# Designing a minibinder against a GFA family protein

The target is a GFA family protein from Alphaproteobacteria.

Target sequence: MNQSEQVYAPKNQSEQVSGGCFCGSVRYEARAYIRDAYYCHCRTCQKSSGAPAGIGIFVEPGSLRFTKGEPQFFQTSPFAERGFCRDCGSRLMWKHIGTQHPEYTNLDVGCLDHPERVVPTSHQCVESQLPWYQFDDGLPRLRSEEIPELVALWDSASKTK

Starting binder: GLAAAEGVDPRDFDIYMRARGRLTEEKPAGFDLADLSPAERAVVERVKPRIARRLKELQDQYI

Co-folded model of the target and the binder:
């Protein structure tokens, strides 16, 4: 087992959350690591959400349940797809395609019922951070190549040996 | 894989990937070269910019 397979190790306990889209057609419940949230400044997050960054929390594997409706998914990279409400467009989640990484399911914080409970702990993919969207929060700032889980996902998806 | 695409020796790529793992156990995320041996630091410094270039190329194909 190489170190690229030892990717996410949450530092805090998961907590019960609920959320859903703007129009109410999609609702969910899960256990999620709301005190280990991250900002993602990558261009994919910007383009897929229409916001300056994405803000996500990891979900405890097996805990996510849709209590009303289900999201529609759009593939945004070779290894991931994003879920959104087909009726209102709210972006709800990110997940890994396939079965290799069940721990790679994330909820977008803006759709939580209580987003104020979230504690961000890092800024990721900062090479694409917008110059007018800056923070004085002292959090760790990571470029995409400095995130081993992301590098491993792209390495596995690369077609060149 | 990324190493092959950028002409990176697979053993150097493995050092790069392991250096990141060693740095994260009790420290902030990201690269901290202060805890690496001189040889490991040299490898990371050679490999990191090549991986950054390739990641940008791959990500740009999807936006």
């Amino acid at each position: 087992m190489n170190q690229s397979e030892q990717v996410y190790a949450p530092k805090n306990q998961s907590e019960q959350v609920s959320g859903g889209c703007f129009c109410g057609s999609v609702r969910y419940e899960a256990r999620a690591y709301i005190r280990d949230a991250y900002y993602c400044h990558c261009r994919t997050c910007q383009k897929s959400s229409g916001a300056p960054a994405g803000i996500g929390i990891f979900v405890e594997p097996g805990s996510l349940r849709f209590t009303k409706g289900e999201p529609q998914f759009f593939q945004t990279s070779p290894f991931a797809e994003r879920g959104f409400c087909r009726d209102c467009g709210s972006r709800l989640m990110w997940k890994h395609i396939g079965t290799q990484h069940p721990e790679y399911t994330n909820l977008d914080v803006g759709c939580l019922d209580h987003p104020e409970r979230v504690v961000p702990t890092s800024h990721q993919c900062v090479e694409s951070q917008l110059p007018w969207y800056q923070f004085d929060d002292g959090l760790p700032r990571l470029r995409s190549e400095e995130i081993p889980e992301l590098v491993a996902l792209w390495d596995s998806a690369s077609k060149t040996k | 894989g990324l190493a092959a695409a950028e002409g990176v020796d697979p053993r150097d790529f493995d050092i790069y990937m392991r250096a990141r793992g060693r740095l994260t156990e009790e420290k902030p995320a990201g690269f901290d070269l202060a805890d690496l041996s001189p040889a490991e630091r040299a490898v990371v410094e050679r490999v990191k910019p090549r991986i950054a270039r390739r990641l940008k190329e791959l990500q740009d194909q999807y936006i």

All structures and binding effects here are predicted rather than measured, and they may be mistaken.

## G1L/A4W/P28V/L58R

This variant is predicted to be damaging relative to the starting design. No reliable pose emerges. Of the replaced residues, only L58 has a firm contact, against target W154. Putting a charge beside that ring may be costly, though the other mutations could also be responsible.

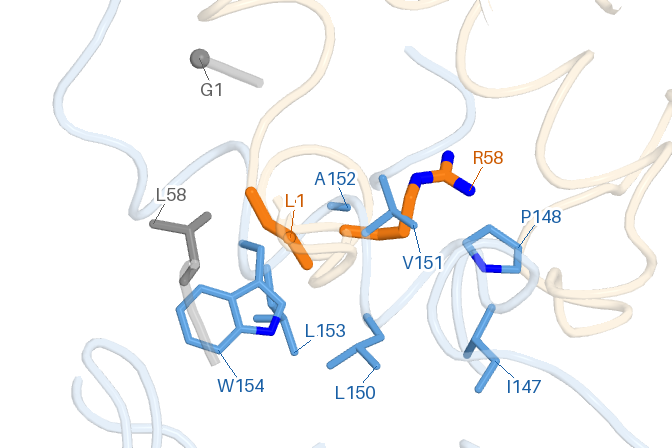
G1L and L58R on the earlier pose near target V151 and W154, with old side chains gray, new ones orange and target residues blue. Here and below, any dashes link polar atoms that lie close in one sampled model; some don't hold up in repeat predictions, and the text doesn't count them.

## E25S

The calculation strongly favors E25S, which becomes the best design so far. In helix 2, E25 only grazes target K11, and serine has no steady partner, so local contacts do not explain the gain. Elsewhere, binder K48 adds a salt bridge to target E145 while nearing the like-charged R143. Binder T24 meets target P148, and binder F31 leaves target E146. The benefit may be indirect.

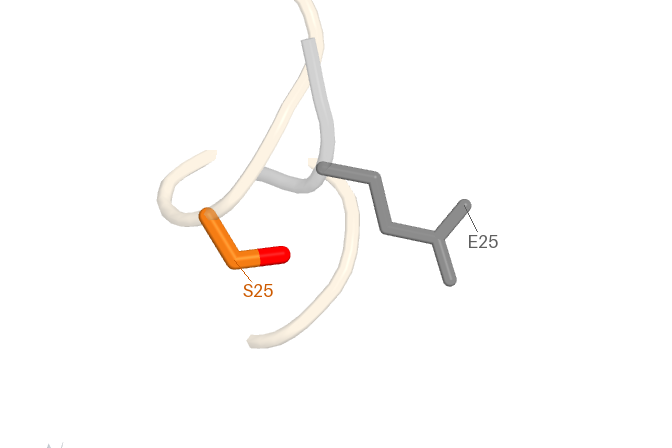
E25S with the old binder laid onto the new pose, and no target residue near enough to draw.

## Y16F

Y16F is expected to hurt. This helix 2 tyrosine hydrogen-bonds to the backbone of target E145, whereas phenylalanine, lacking the hydroxyl, only brushes E145 and V151. The pose shifts: binder F13 loses target V151, and binder M17 and T24 lose target P148. The hydroxyl probably helps hold the helix in place.

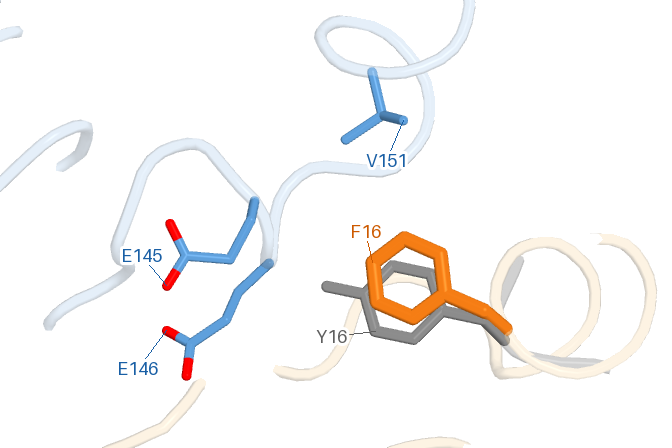
Y16F beside target E145, E146 and V151.

## L58I

By the score, L58I is inferior to the best design so far. Both side chains rest against target W154 from helix 3, so the contacts leave the loss unexplained. Isoleucine branches closer to the backbone and may suit the helix or the ring less well.

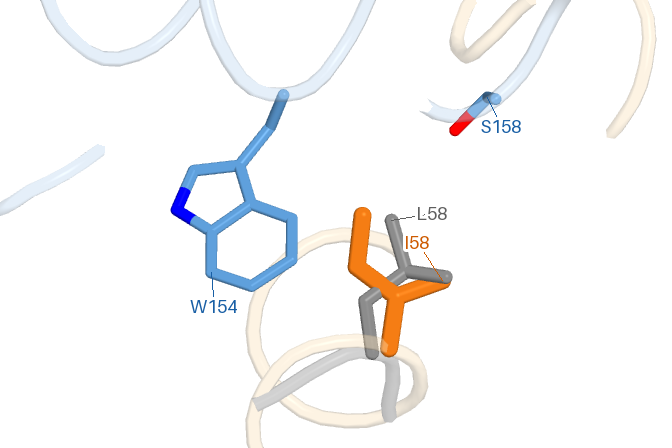
L58I beside target W154 and S158.

## R20M

The modelled interface improves with R20M, and the mutation is carried forward. Both residues lie against target E146 and P148 from helix 2, which suggests that a long, flexible chain serves here without a positive charge. Binder F31 regains target E146, while binder T24 loses target P148 and binder I51 loses target E145 and V151. These exchanges do not clearly account for the gain.

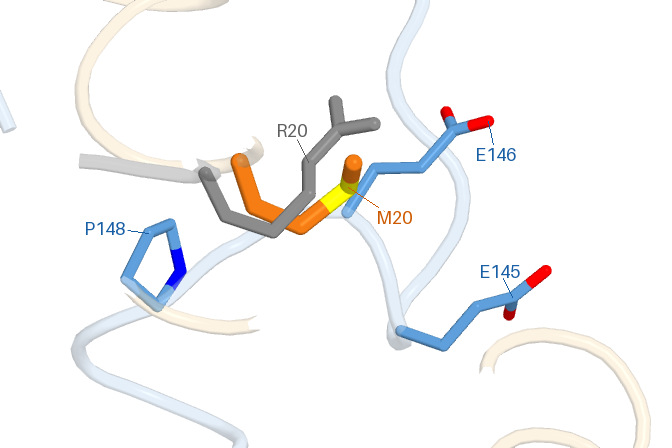
R20M near target E145, E146 and P148.

## Y16F/M20V/T24P/P28R

The calculation disfavors this combination. Binder position 16 again loses its hydrogen bond, P24 gives up threonine's contact with target L142, and binder K48 loses its salt bridge to target E145. V20 keeps methionine's partners, and the loop residue R28 reaches target P148. Y16F is unfavorable even alone, and a proline may additionally disturb helix 2.

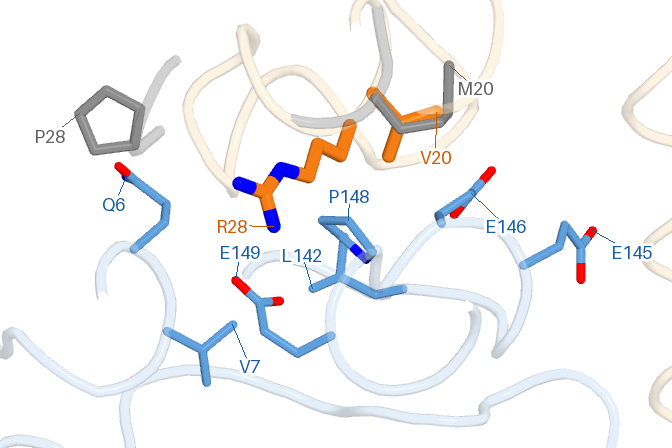
P28R and M20V near target L142, E146 and P148, with the old binder laid onto the new pose.

## L2I/M17L/T24V/K27H

Together these mutations are predicted to be advantageous, giving a new best design so far. In helix 1, I2 keeps leucine's contacts with target W154 and D155, including the backbone hydrogen bond to D155. L17 retains target P148 and V151 but drops A152. V24 touches target V7 as well as L142, while position 27 still has no steady partner.

In helix 3, binder I51 regains target E145 and V151, and binder L55 adds V151. Better nonpolar packing is a plausible cause, but no single mutation can take the credit.

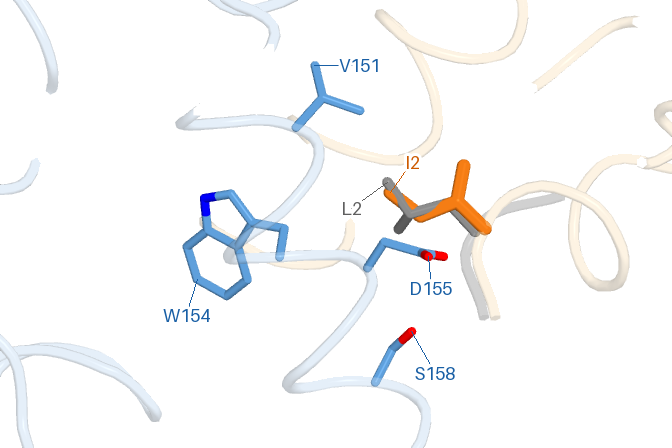
L2I near target V151, W154, D155 and S158.

## I2R

With I2R, the modelled interface deteriorates. Isoleucine sits against target W154 and D155, but arginine only skims D155, S158 and K159, forming no salt bridge. Binder A4 takes over the packing and the backbone hydrogen bond, while binder V24 loses target V7 and binder L55 loses target V151. Position 2 appears to prefer an aliphatic side chain.

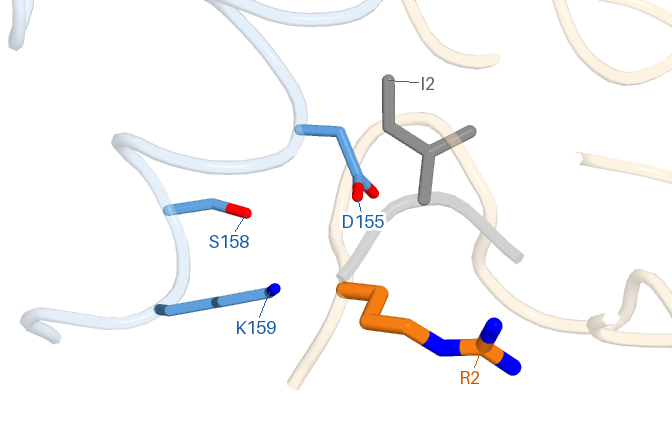
I2R near target D155, S158 and K159, with the old binder laid onto the new pose.

## F13P

F13P is expected to hurt severely. The model can no longer place the binder with confidence. F13 covers target V151 and D155 from helix 2. Proline removes that ring and cannot donate a backbone hydrogen bond, so packing and helix structure may both suffer.

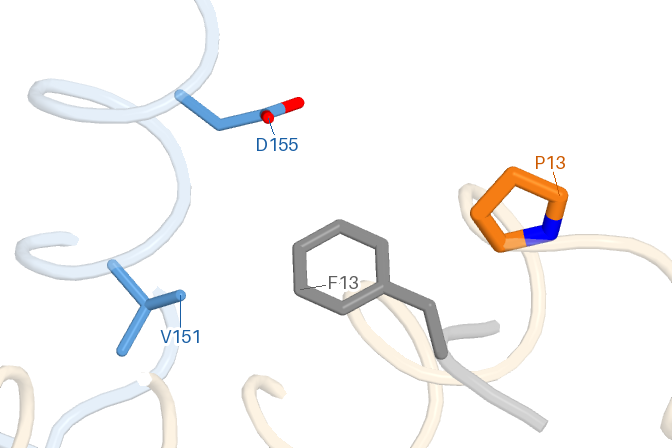
F13P laid onto the earlier pose beside target V151 and D155.

## F13Y/Y16F/F31L/L55I

This variant scores as inferior to the best design so far. Y13 keeps the ring's contacts and adds a hydrogen bond to target D155, and I55 keeps all of leucine's partners. However, F16 touches target E145 without bonding to its backbone, and the smaller loop residue L31 retains target E146 but loses L142. Y16F is a likely contributor, so the value of Y13 remains unknown.

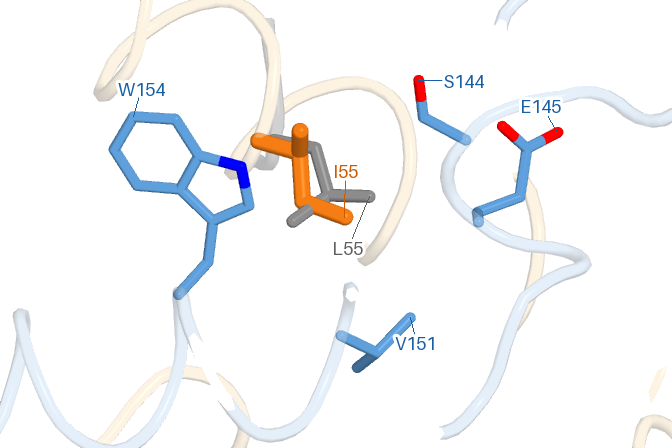
L55I among target S144, E145, V151 and W154.

## A3S/K48E/Q59M/Y62L

These mutations are predicted to be highly damaging. In helix 3, K48 forms salt bridges with target E145 and E146. Glutamate pairs with target R143 instead, but now faces those acids with a like charge, a probable source of the loss.

M59 keeps target W154 and adds R143's distant counterpart in the sequence, R43, but lacks glutamine's hydrogen bond to target T44. L62 retains tyrosine's partners, target S77, P78 and W154, and position 3 stays at the margin.

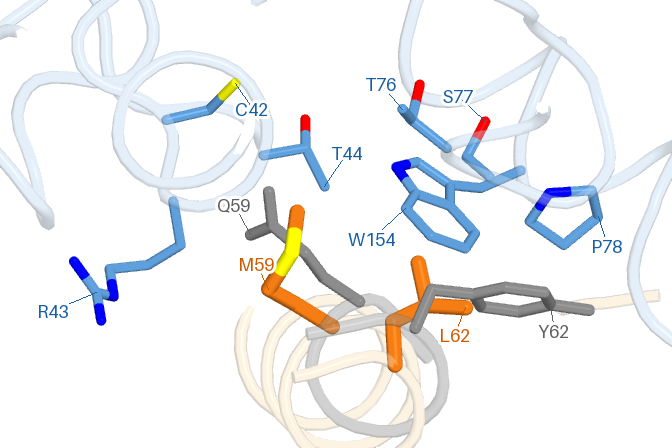
Y62L and Q59M near target R43, T44, S77, P78 and W154.

## V24I

V24I is predicted to be tolerated, with no clear change, and valine stays. Isoleucine keeps target V7 and L142 and also reaches E146. Binder S25 gains target E5, while binder L55 loses target V151. There seems to be room for a slightly larger side chain, but no reward for it.

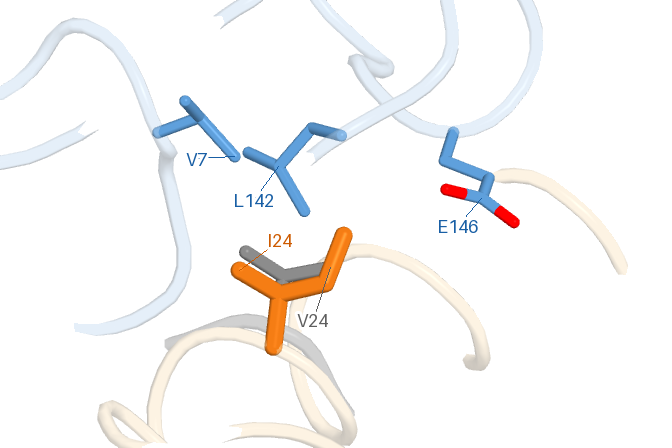
V24I beside target V7, L142 and E146.

## G1V/L17F/V24A/L55Y

The modelled interface deteriorates sharply in this variant, which has no dependable pose. Binder L55 normally nestles among target S144, E145, V151 and W154, and binder L17 meets target P148 and V151. Aromatic rings may crowd these sites, while A24 offers less surface to target V7 and L142. The individual effects cannot be separated.

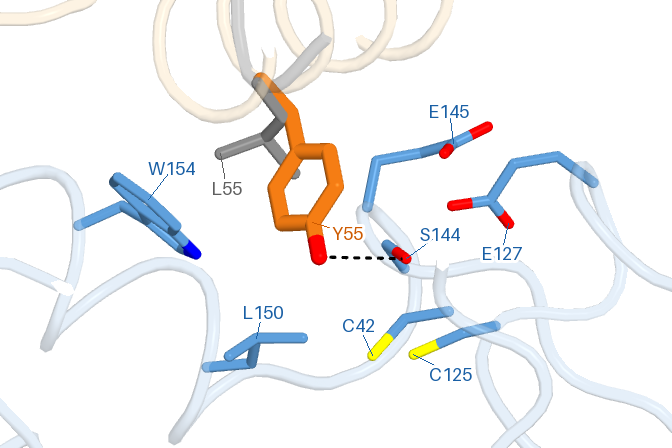
L55Y near target S144, E145, L150 and W154.

## F31H/A52P/Y62D/I63Y

This set is strongly disfavored by the calculation. D62 abandons target S77, P78 and W154, and Y63 takes up those contacts in place of isoleucine's contact with target R43. H31 only grazes target L142 and E146, where phenylalanine packed. P52 still touches target E145 but may distort helix 3, and binder K48 loses its salt bridge to E145. Any of these changes could contribute.

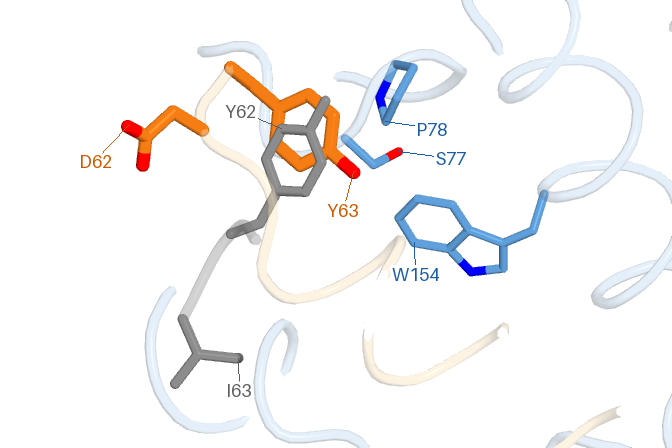
I63Y and Y62D near target S77, P78 and W154, with the old binder laid onto the new pose.

## I51P

I51P is far inferior by the score. Isoleucine lies against target E145 and V151, whereas the proline variant yields no trustworthy pose. Beyond removing this packing, proline probably bends helix 3, which carries much of the interface.

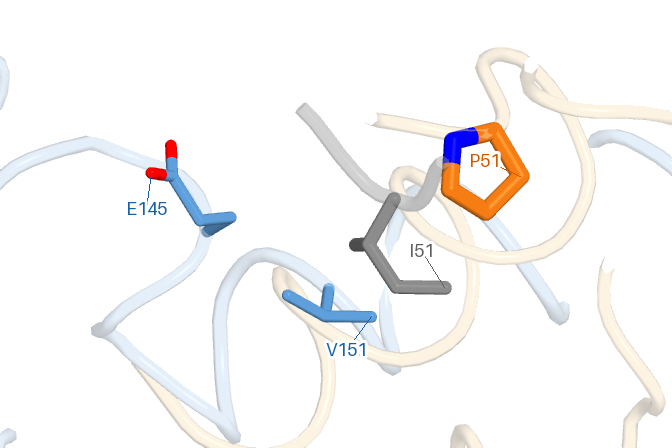
I51P laid onto the earlier pose beside target E145 and V151.

## G1Q/F13N/G21L/A29I

A large loss is expected from these mutations. The binder's placement becomes uncertain. G1, G21 and A29 make only glancing contacts, while F13 lies against target V151 and D155. Exchanging its ring for a small polar amide is a plausible cause, although added bulk at the other sites may also matter.

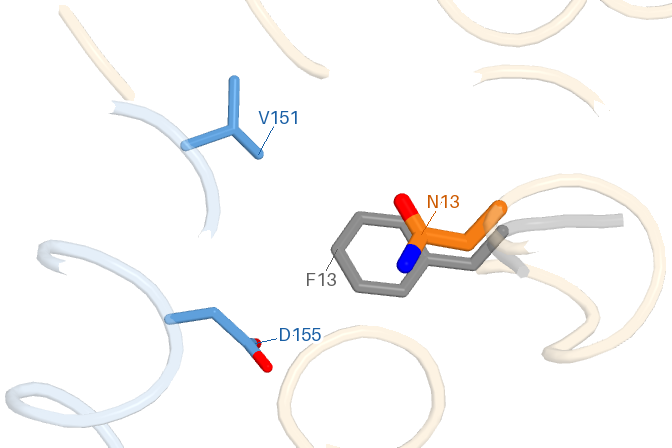
F13N laid onto the earlier pose beside target V151 and D155.

## Y16D

The prediction for Y16D is severely damaging, with no reliable pose. Aspartate is probably too short to reproduce tyrosine's hydrogen bond to the backbone of target E145. It also brings a negative charge toward target E145 and E146.

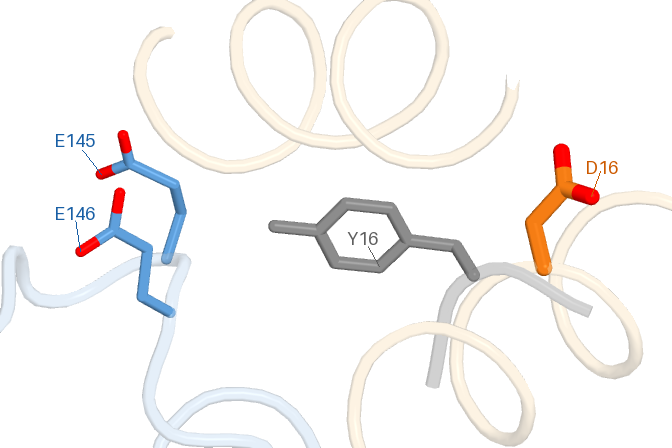
Y16D laid onto the earlier pose beside target E145 and E146.

## S25K/K48H/L58Y/Q59G

The calculation heavily disfavors this variant and finds no convincing pose. Histidine is shorter than lysine and mostly neutral, so H48 is unlikely to keep the salt bridges to target E145 and E146. G59 removes the side chain that bonds to target T44, Y58 adds bulk beside target W154, and K25 changes a peripheral site. The blame cannot be divided among them.

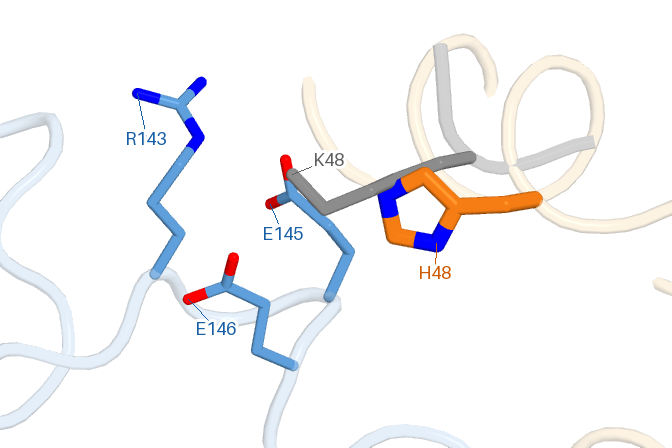
K48H near target R143, E145 and E146.

## Y16H

Y16H is expected to do substantial harm, and the binder's position again becomes uncertain. Histidine is aromatic and can form hydrogen bonds, but it is shorter than tyrosine. Taken with Y16F and Y16D, this suggests that bonding to the backbone of target E145 needs both tyrosine's reach and its hydroxyl.

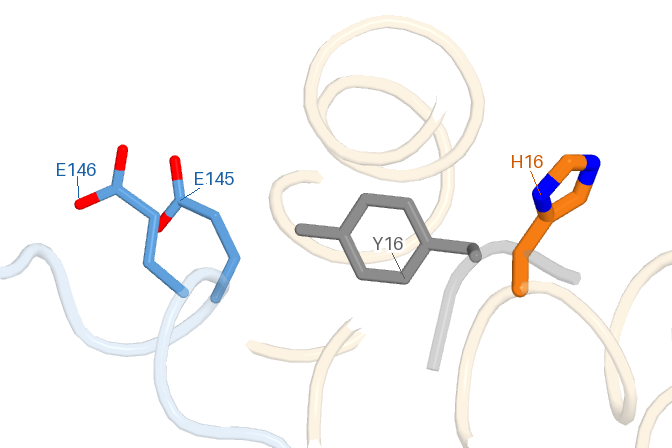
Y16H beside target E145 and E146.

## The final design

The best design overall carries L2I/M17L/R20M/T24V/E25S/K27H. It is predicted to be far superior to the start, and its interface is modelled with confidence.

Final binder: GIAAAEGVDPRDFDIYLRAMGRLVSEHPAGFDLADLSPAERAVVERVKPRIARRLKELQDQYI

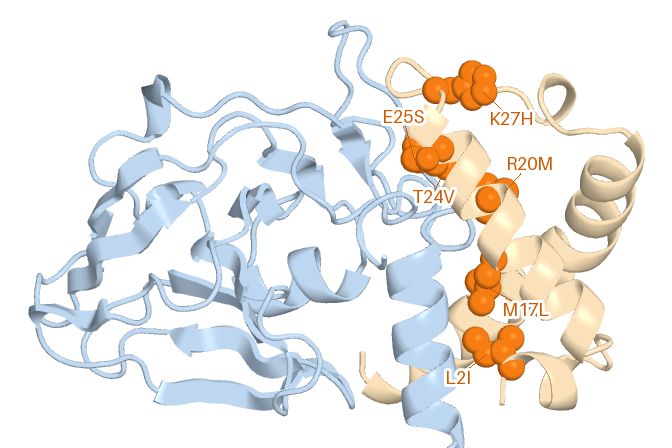
The final complex, with the target pale blue, the binder pale orange and side chains that differ from the start as orange spheres.

## What this target wants from a binder

Around target E145 and E146, the predictions favor tyrosine at binder position 16 to bond with the backbone, since every replacement tried fares worse. They also appear to favor a positive side chain at position 48, although K48 is only changed alongside other residues.

Along target P148, V151, W154 and D155, the favored design presents largely nonpolar side chains: aliphatic residues at binder positions 2, 17, 51, 55 and 58, and a ring at 13. Shape seems to matter, as leucine is preferred to isoleucine at 58. Binder Q59 bonds to target T44, and binder Y62 covers target S77, P78 and W154, but neither is tested alone.

Toward the edge, the predictions favor methionine over arginine at binder position 20 and serine over glutamate at 25. Valine and isoleucine serve about equally at 24, which joins binder F31 against target L142.

The predictions argue against prolines in the contacting helices and arginine at position 2. Less directly, they also warn against an acid at 48, a small polar residue at 13 and bulky rings in place of the packed leucines.